The target is a DUF3253 domain-containing protein from Methylovirgula sp. 4M-Z18.

Target sequence: MDDILIAMCADVGAEKTIDPIAAAKAAGEARGGDELAWRSLLTEVRQTAVGLARQGKLVIYRKGKPADPDDFRGVYRIGLPRSE

Starting nanobody, numbered sequentially along the chain: QVQLAESGGGLVQAGGSLRLSCAASGRTSNIIPMGWFRQAPGKERDFVAGILTKSGITYYADSVKGRFTITRDNYKNTLYLQMDSLKPEDTAVYYCKGLTMDWEVEESYDVWGQGTLVTVSS

This is the structural model for those sequences.
Amino acid sequence: MDDILIAMCADVGAEKTIDPIAAAKAAGEARGGDELAWRSLLTEVRQTAVGLARQGKLVIYRKGKPADPDDFRGVYRIGLPRSE
Amino acid sequence: QVQLAESGGGLVQAGGSLRLSCAASGRTSNIIPMGWFRQAPGKERDFVAGILTKSGITYYADSVKGRFTITRDNYKNTLYLQMDSLKPEDTAVYYCKGLTMDWEVEESYDVWGQGTLVTVSS
């Protein structure tokens, strides 16, 4: 899971982000799942994104702004850390 | 919007090879990842192979590992599936899929081609 999230964020670039459904779909496919396998992976995607954000490898974004990985709610996106 | 068009399907004898192509058009910069699915008669659409379009990381269903190779020509925005050592069990309609990530609307959605038929006779 970690490698897929990091690779997808790198592929879209630092100026863009991915949504959790996109991450879950890619992870489900990498595990050989069918087109619906992603539905069971959303909790794992969130936990992985939080873990990577705590390590400073990725950032949780809400409404285009970095969010605290230990204290956020609602719709979120995942991206690379930005140097600005 | 994004449109995907598959080509290269046909009839081939077992042990033969085919190369499928998927041409992407429209706002293709937002398509990450891309891949191939297939649907045999009476079955669900199953994953075959996928690629992350910039990093080039590939992944395959166990049933096709070592026989199928996914590649992408980023210059042409074209996805390929090289299918070698074909078996009758590979007979299916093959679909190209892209996952469109549009950060401006904060949604992703699947884009599918129309499909191309591959028939492998024994």
């Amino acid at each position: 899971m970690d490698d897929i999230l990091i690779a997808m964020c790198a592929d879209v670039g630092a100026e863009k982000t991915i949504d959790p459904i996109a991450a879950a779909k890619a992870a489900g496919e990498a595990r050989g799942g069918d087109e619906l396998a992603w539905r069971s992976l959303l909790t794992e995607v969130r936990q992985t994104a939080v873990g990577l954000a705590r390590q400073g490898k990725l950032v949780i974004y809400r409404k285009g702004k970095p969010a605290d990985p230990d204290d956020f709610r609602g719709v979120y996106r995942i991206g690379l850390p930005r140097s600005e | 919007q994004v449109q995907l068009a598959e080509s290269g399907g046909g009839l081939v004898q077992a042990g033969g090879s085919l190369r499928l192509s998927c041409a992407a058009s429209g706002r293709t910069s937002n398509i990450i990842p891309m891949g191939w699915f297939r649907q045999a008669p009476g079955k669900e659409r199953d994953f075959v192979a996928g690629i992350l379009t910039k990093s080039g990381i590939t992944y395959y269903a166990d049933s096709v590992k070592g026989r199928f190779t996914i590649t992408r020509d980023n210059y042409k925005n074209t996805l390929y599936l090289q299918m070698d050592s074909l078996k009758p069990e590979d007979t299916a309609v093959y679909y190209c899929k892209g996952l469109t990530m549009d950060w401006e609307v904060e949604e992703s959605y699947d884009v599918w081609g129309q499909g191309t038929l591959v028939t492998v006779s024994s």

All structures and binding outcomes here are computed predictions, not measurements.

## Mutant 1: position 110

We start with tyrosine in place of the binder's Asp110, a CDR3 residue salt-bridged to the target's Lys25. Of the two designs, the incumbent is predicted to be by far the better binder. The mutant has no reliable docked arrangement. Tyrosine cannot balance lysine's charge, which probably contributes.

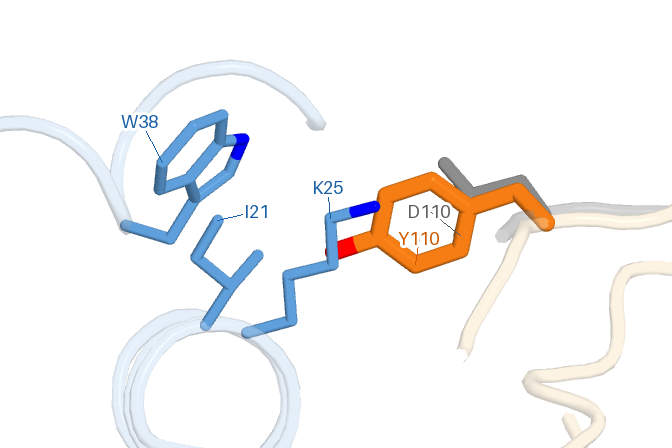
Tyrosine (orange) in place of Asp110 (gray), overlaid on the incumbent's pose, with target Ile21, Lys25 and Trp38 (blue). Only one of the repeated predictions is pictured each time, with dashes for its possible hydrogen bonds; the discussion ignores those that don't recur across predictions.

## Mutant 2: positions 52 and 99

Lysine goes in place of CDR2's Leu52, which rests on target Ala7 and Met8, and glutamate in place of CDR3's Leu99, which rests on target Ala22 and Lys25. Engagement likely fades sharply, and no convincing complex emerges. Both substitutions put charge into nonpolar packing, and either could be responsible.

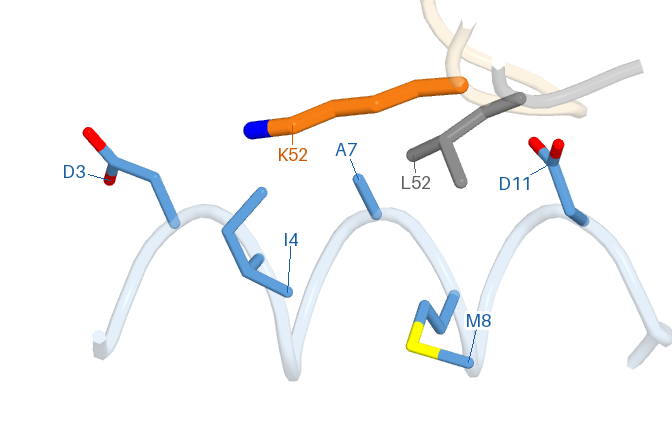
Lysine in place of Leu52, overlaid on the incumbent's pose near target Ala7, Met8 and Asp11.

## Mutant 3: positions 52, 54 and 59

CDR2 receives lysine in place of Leu52, tyrosine in place of Lys54 and arginine in place of Tyr59. The old residues respectively touch the target's Ala7 and Met8, hydrogen-bond to its Asp11, and pack against its Glu29 and Ala30. This makes for a much worse predicted binder, with no dependable placement. Lysine at 52 is a recurring suspect, though never tested alone.

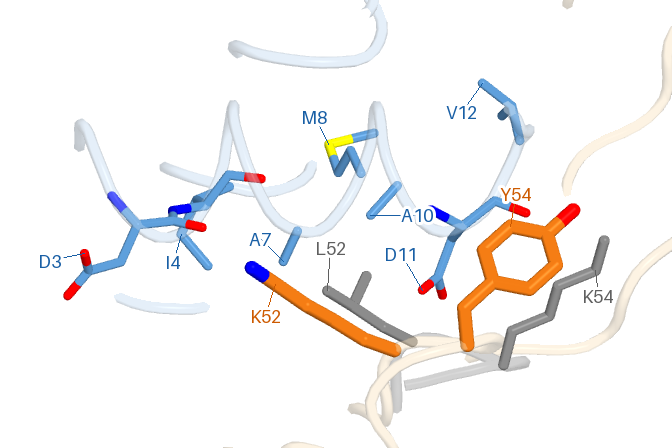
Lysine in place of Leu52 and tyrosine in place of Lys54, overlaid on the incumbent's pose near target Met8 and Asp11.

## Mutant 4: position 101

Next comes leucine in place of Met101, which packs from CDR3 onto target Ile18. Once this substitution is made, the predicted interaction strengthens, and the mutant becomes the incumbent.

Leu101 only grazes target Val12, Ile18 and Ala22. However, binder Asp102 gains a backbone hydrogen bond to target Arg77, and binder Glu107 and Ser108 settle against target Ile21 and Ala22. The benefit probably comes from reseating the loop, despite some lost CDR2 contacts.

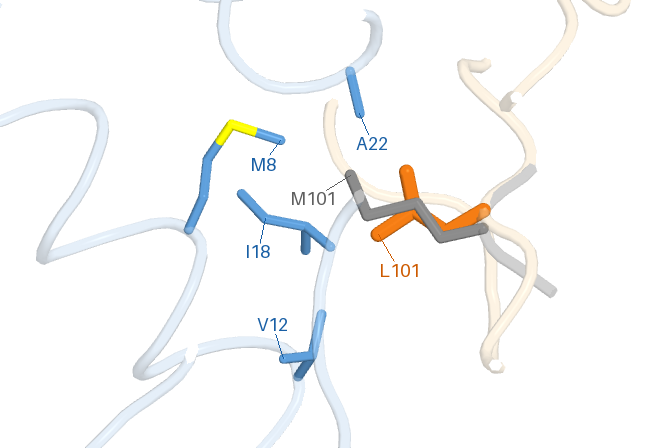
Leucine in place of Met101, with target Val12, Ile18 and Ala22.

## Mutant 5: positions 33 and 52

We try serine in place of CDR1's Pro33, which brushes target Met8 and Glu29, and proline in place of Leu52, which contacts target Ala7. Relative to the incumbent, this probably binds far worse. Its position on the target is unresolved. Removing one proline and adding another may distort the loops.

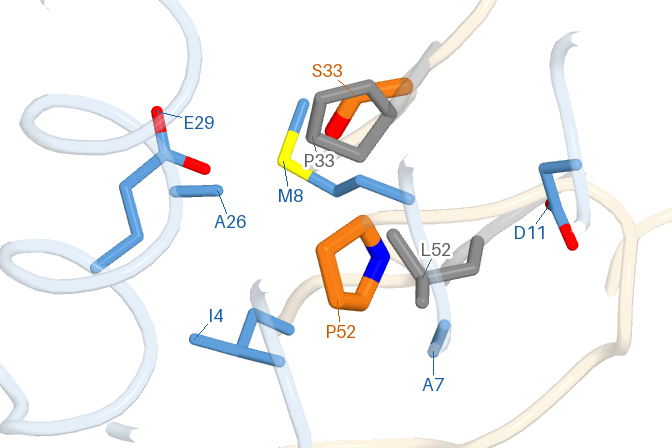
Serine in place of Pro33 and proline in place of Leu52, overlaid on the incumbent's pose near target Ala7 and Glu29.

## Mutant 6: position 105

Glycine goes in place of CDR3's Val105, which has only glancing contact with target Arg77. Of the two, the incumbent is the better predicted binder. Glycine's contact is equally marginal, but binder Glu107 and Ser108 lose their packing on target Ile21 and Ala22. In this setting, added flexibility may unsettle the loop.

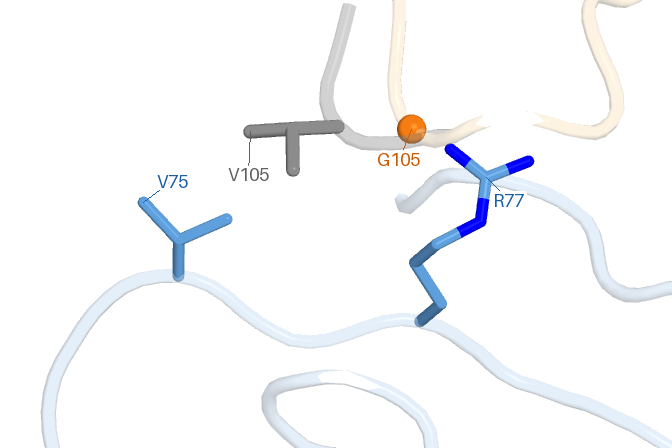
Glycine in place of Val105, with target Val75 and Arg77.

## Mutant 7: position 33

Now consider lysine in place of Pro33, still only brushing target Met8 and Glu29. Engagement likely intensifies, and this mutant takes over as incumbent. Lys33 lies against target Ala26 and forms a salt bridge with target Glu29. Lysine seems suited to this helix: its hydrocarbon stem covers the alanine while its charged tip reaches the acid.

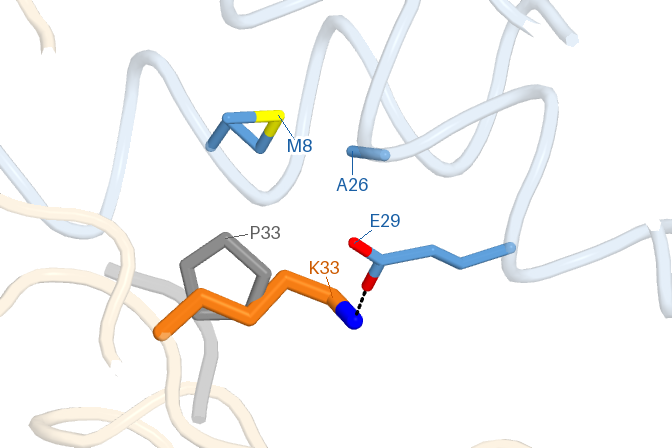
Lysine in place of Pro33, with target Met8, Ala26 and Glu29.

## Mutant 8: positions 52, 108 and 110

This mutant has valine in place of Leu52, proline in place of Ser108 and asparagine in place of Asp110. The originals respectively pack on target Ala7 and Asp11, hydrogen-bond to target Asp19, and pair with target Lys25. The combination makes for a far worse predicted binder, without a credible binding mode. Shorter reach, a missing hydroxyl and a missing charge could each contribute.

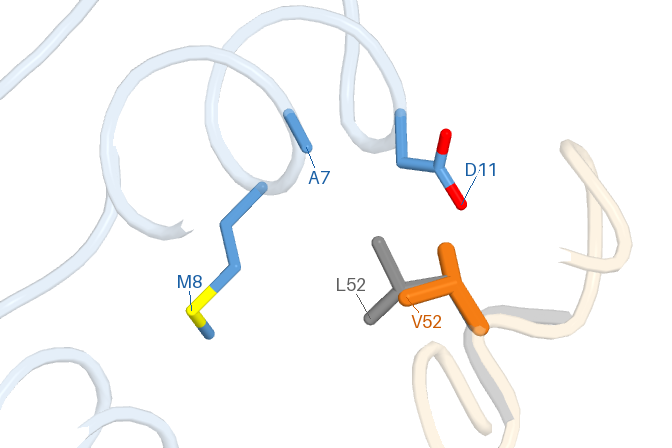
Valine in place of Leu52, overlaid on the incumbent's pose near target Ala7, Met8 and Asp11.

## Mutant 9: positions 54, 105 and 106

We put arginine in place of Lys54, glycine in place of Val105 and glutamine in place of Glu106. Lys54 contacts target Asp11, Val105 has no lasting partner, and Glu106 makes a salt bridge and backbone hydrogen bond with target Arg77. With these substitutions, the modelled interaction strengthens, giving a new incumbent.

Arg54 adds hydrogen bonds to the backbone of target Asp11 and Val12, despite nearing the positive Lys16. Gln106 gives up the salt bridge, but its backbone and that of Gly105 both bond to target Arg77. Binder Glu104 gains hydrogen bonds to target Thr17. Glycine alone was unfavorable, so context apparently matters, and no single substitution can take the credit.

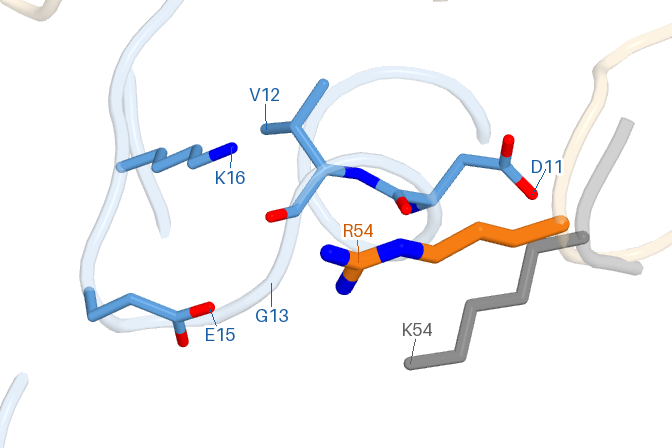
Arginine in place of Lys54, with target Asp11, Val12 and Lys16.

## Mutant 10: positions 52, 54 and 110

Here methionine stands in place of Leu52, lysine in place of Arg54 and glycine in place of Asp110. The first two originals share target Asp11, while the third pairs with target Lys25. Relative to the incumbent, this probably binds much worse, and the docking is uncertain. Earlier incumbents accommodated Lys54, so suspicion falls mainly on the other two substitutions.

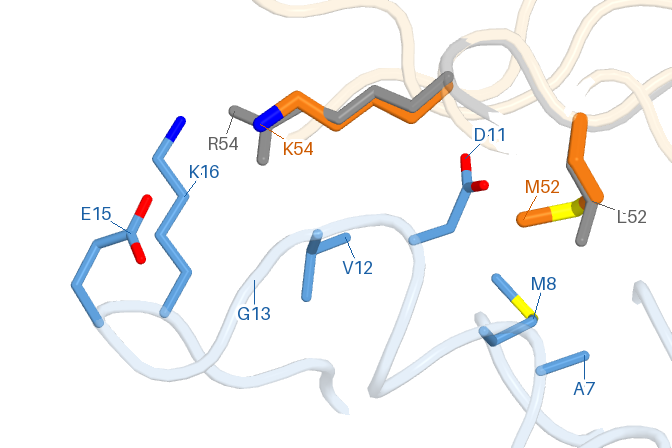
Methionine in place of Leu52 and lysine in place of Arg54, overlaid on the incumbent's pose near target Ala7 and Asp11.

## Mutant 11: positions 53 and 97

Lysine goes in place of CDR2's Thr53, whose backbone bonds to target Asp11, and tryptophan in place of CDR3's Lys97, salt-bridged to target Glu29. Of the two designs, the incumbent is predicted to bind far better. Lys53 scarcely reaches the aspartate, Trp97 finds no steady partner, and framework Arg45 loses a hydrogen bond to target Glu35. Losing the Glu29 salt bridge is a plausible cause.

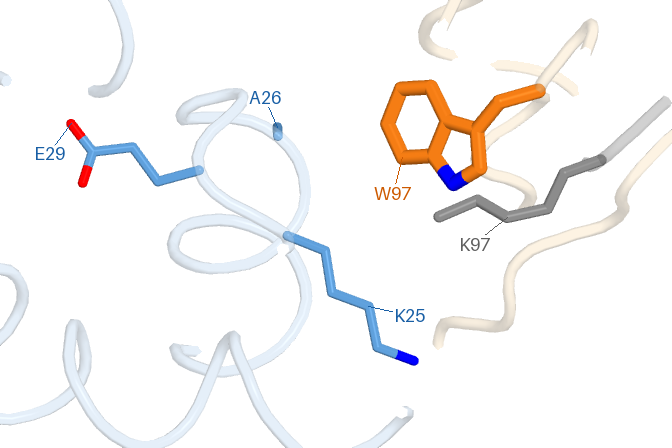
Tryptophan in place of Lys97, with target Lys25, Ala26 and Glu29.

## Mutant 12: positions 52, 105 and 110

We introduce tyrosine in place of Leu52, tyrosine in place of Gly105 and glutamate in place of Asp110. The old residues meet the target at Ala7 and Asp11, at Arg77, and at Lys25, respectively. Engagement likely fades steeply. No trustworthy complex is available to explain why, though all three replacements need more room.

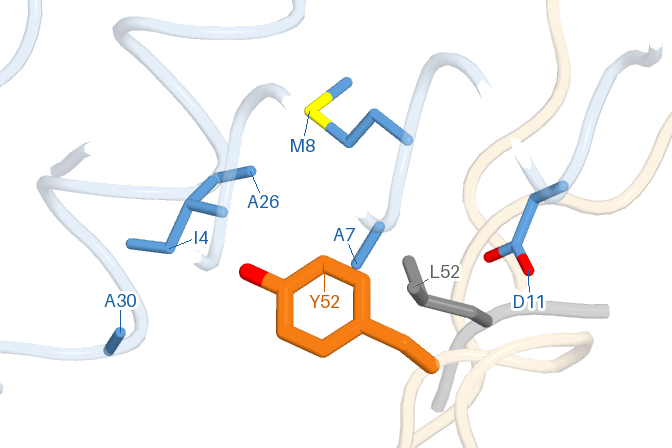
Tyrosine in place of Leu52, with target Ile4, Ala7, Met8 and Asp11.

## Mutant 13: positions 53 and 100

Proline goes in place of Thr53, with its backbone bond to target Asp11, and valine in place of CDR3's Thr100, which has no stable target contact. The pair makes for a better predicted binder and is carried forward.

Pro53 loses the hydrogen bond and Val100 stays out of contact, although binder Leu52 regains target Met8 and binder Glu107 no longer crowds the like-charged target Asp19. Contacts at the substituted positions do not explain the gain; altered loop shape might.

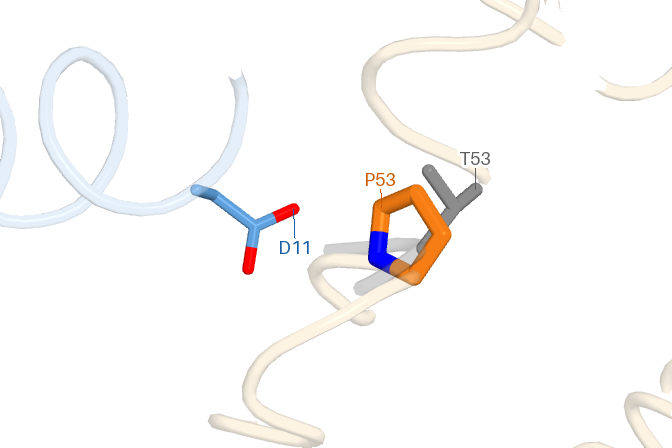
Proline in place of Thr53, with target Asp11.

## Mutant 14: positions 104 and 110

Next are asparagine in place of Glu104 and tryptophan in place of Asp110. Glu104 touches the target's Lys16, hydrogen-bonds to its Thr17 and pairs with its Arg77, while Asp110 pairs with its Lys25. Once both substitutions are made, the predicted interaction weakens.

Asn104 disengages, whereas Trp110 packs against target Lys25, Glu35 and Trp38. An aromatic ring can therefore fit at 110, so bulk alone probably does not explain mutant 1. The new packing apparently cannot repay the lost polar contacts.

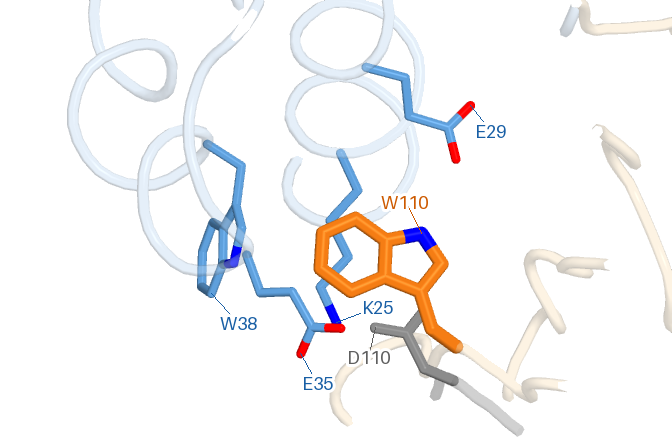
Tryptophan in place of Asp110, with target Lys25, Glu35 and Trp38.

## Mutant 15: positions 97, 108 and 110

CDR3 receives histidine in place of Lys97, threonine in place of Ser108 and glutamate in place of Asp110. The originals bond to target Glu29, Asp19 and Lys25, respectively. Relative to the incumbent, this probably binds far worse. Thr108 keeps a side-chain hydrogen bond, though not the backbone one, and Glu110 keeps its salt bridge. The shorter, mostly neutral His97 hardly meets target Glu29, making it the likeliest cause.

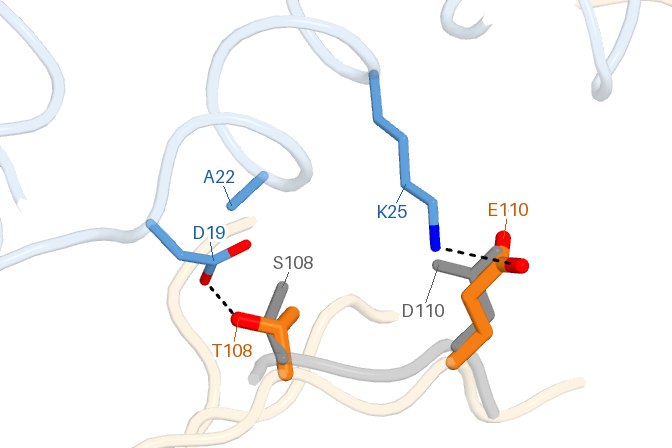
Threonine in place of Ser108 and glutamate in place of Asp110, with target Asp19, Ala22 and Lys25.

## Mutant 16: positions 32, 54 and 99

We place valine in place of CDR1's Ile32, tyrosine in place of Arg54 and valine in place of Leu99. The old side chains lie against target Val12, Asp11 and Ala22, respectively. The incumbent is expected to be much the better binder of the two. The mutant cannot be confidently positioned. The valines may fall short of their partners, and tyrosine removes a positive charge beside an acid.

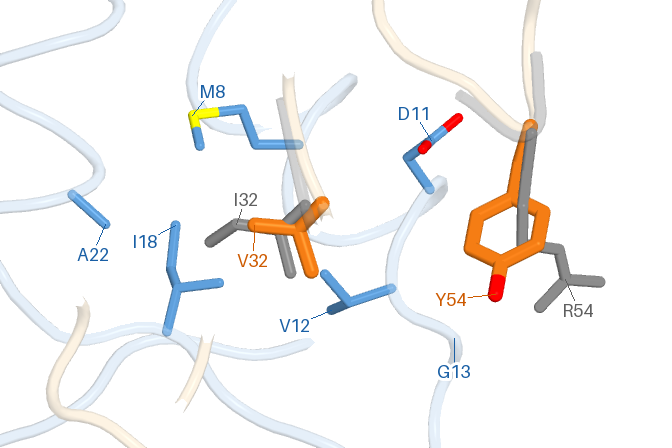
Valine in place of Ile32 and tyrosine in place of Arg54, overlaid on the incumbent's pose near target Asp11 and Val12.

## Mutant 17: positions 97, 101 and 108

This mutant carries leucine in place of Lys97, isoleucine in place of Leu101 and arginine in place of Ser108. Lys97 pairs with target Glu29, Leu101 skims target Thr17, Asp19 and Arg77, and Ser108 hydrogen-bonds to target Asp19. Engagement likely fades greatly.

Ile101 packs on target Ile18, and Arg108 forms a salt bridge with target Asp19 but approaches the positive Lys25. Leu97 cannot pair with target Glu29, a loss shared by every mutant at this position and again a likely contributor.

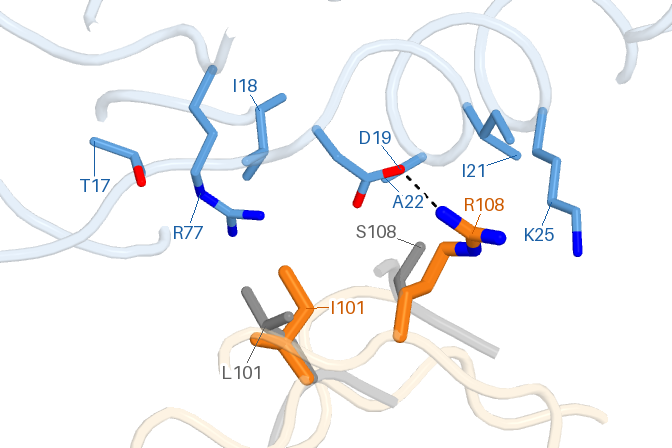
Isoleucine in place of Leu101 and arginine in place of Ser108, with target Ile18, Asp19 and Lys25.

## What this target wants

The best design is mutant 13, with a confidently modelled interface and far better predicted binding than the start. It carries Lys33, Pro53, Arg54, Val100, Leu101, Gly105 and Gln106.

Final sequence: QVQLAESGGGLVQAGGSLRLSCAASGRTSNIIKMGWFRQAPGKERDFVAGILPRSGITYYADSVKGRFTITRDNYKNTLYLQMDSLKPEDTAVYYCKGLVLDWEGQESYDVWGQGTLVTVSS

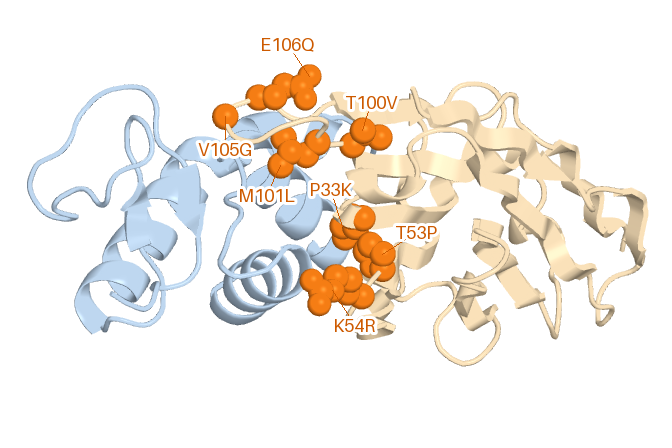
The final complex, with the target pale blue, the binder pale orange and side chains that differ from the start as orange spheres.

The predictions favor matched charges along one target helix: binder Lys33 and Lys97 against Glu29, and binder Asp110 against Lys25. Nearby, framework Arg45 pairs with target Glu35, supported by packing from binder Phe37 and Trp112.

They also favor nonpolar side chains at binder Ile32, Leu52 and Leu99, covering target Val12, Ala7 and Met8, and Ala22, with leucine preferred to methionine at 101. Target Asp11 takes hydrogen bonds from binder Ser55 and the backbone of Arg54. In CDR3, acidic Glu104 serves target Thr17 and Arg77, the backbone at 105 and 106 also holds Arg77, and the small hydroxyl side chain of Ser108 suits target Asp19.

The predictions discourage replacing binder Leu52, Lys97 or Asp110. Every mutant that does so fares worse, although only tyrosine at 110 is tested alone. They also warn against trading established polar contacts for extra packing, and against judging a loop substitution such as glycine at 105 apart from its neighbors.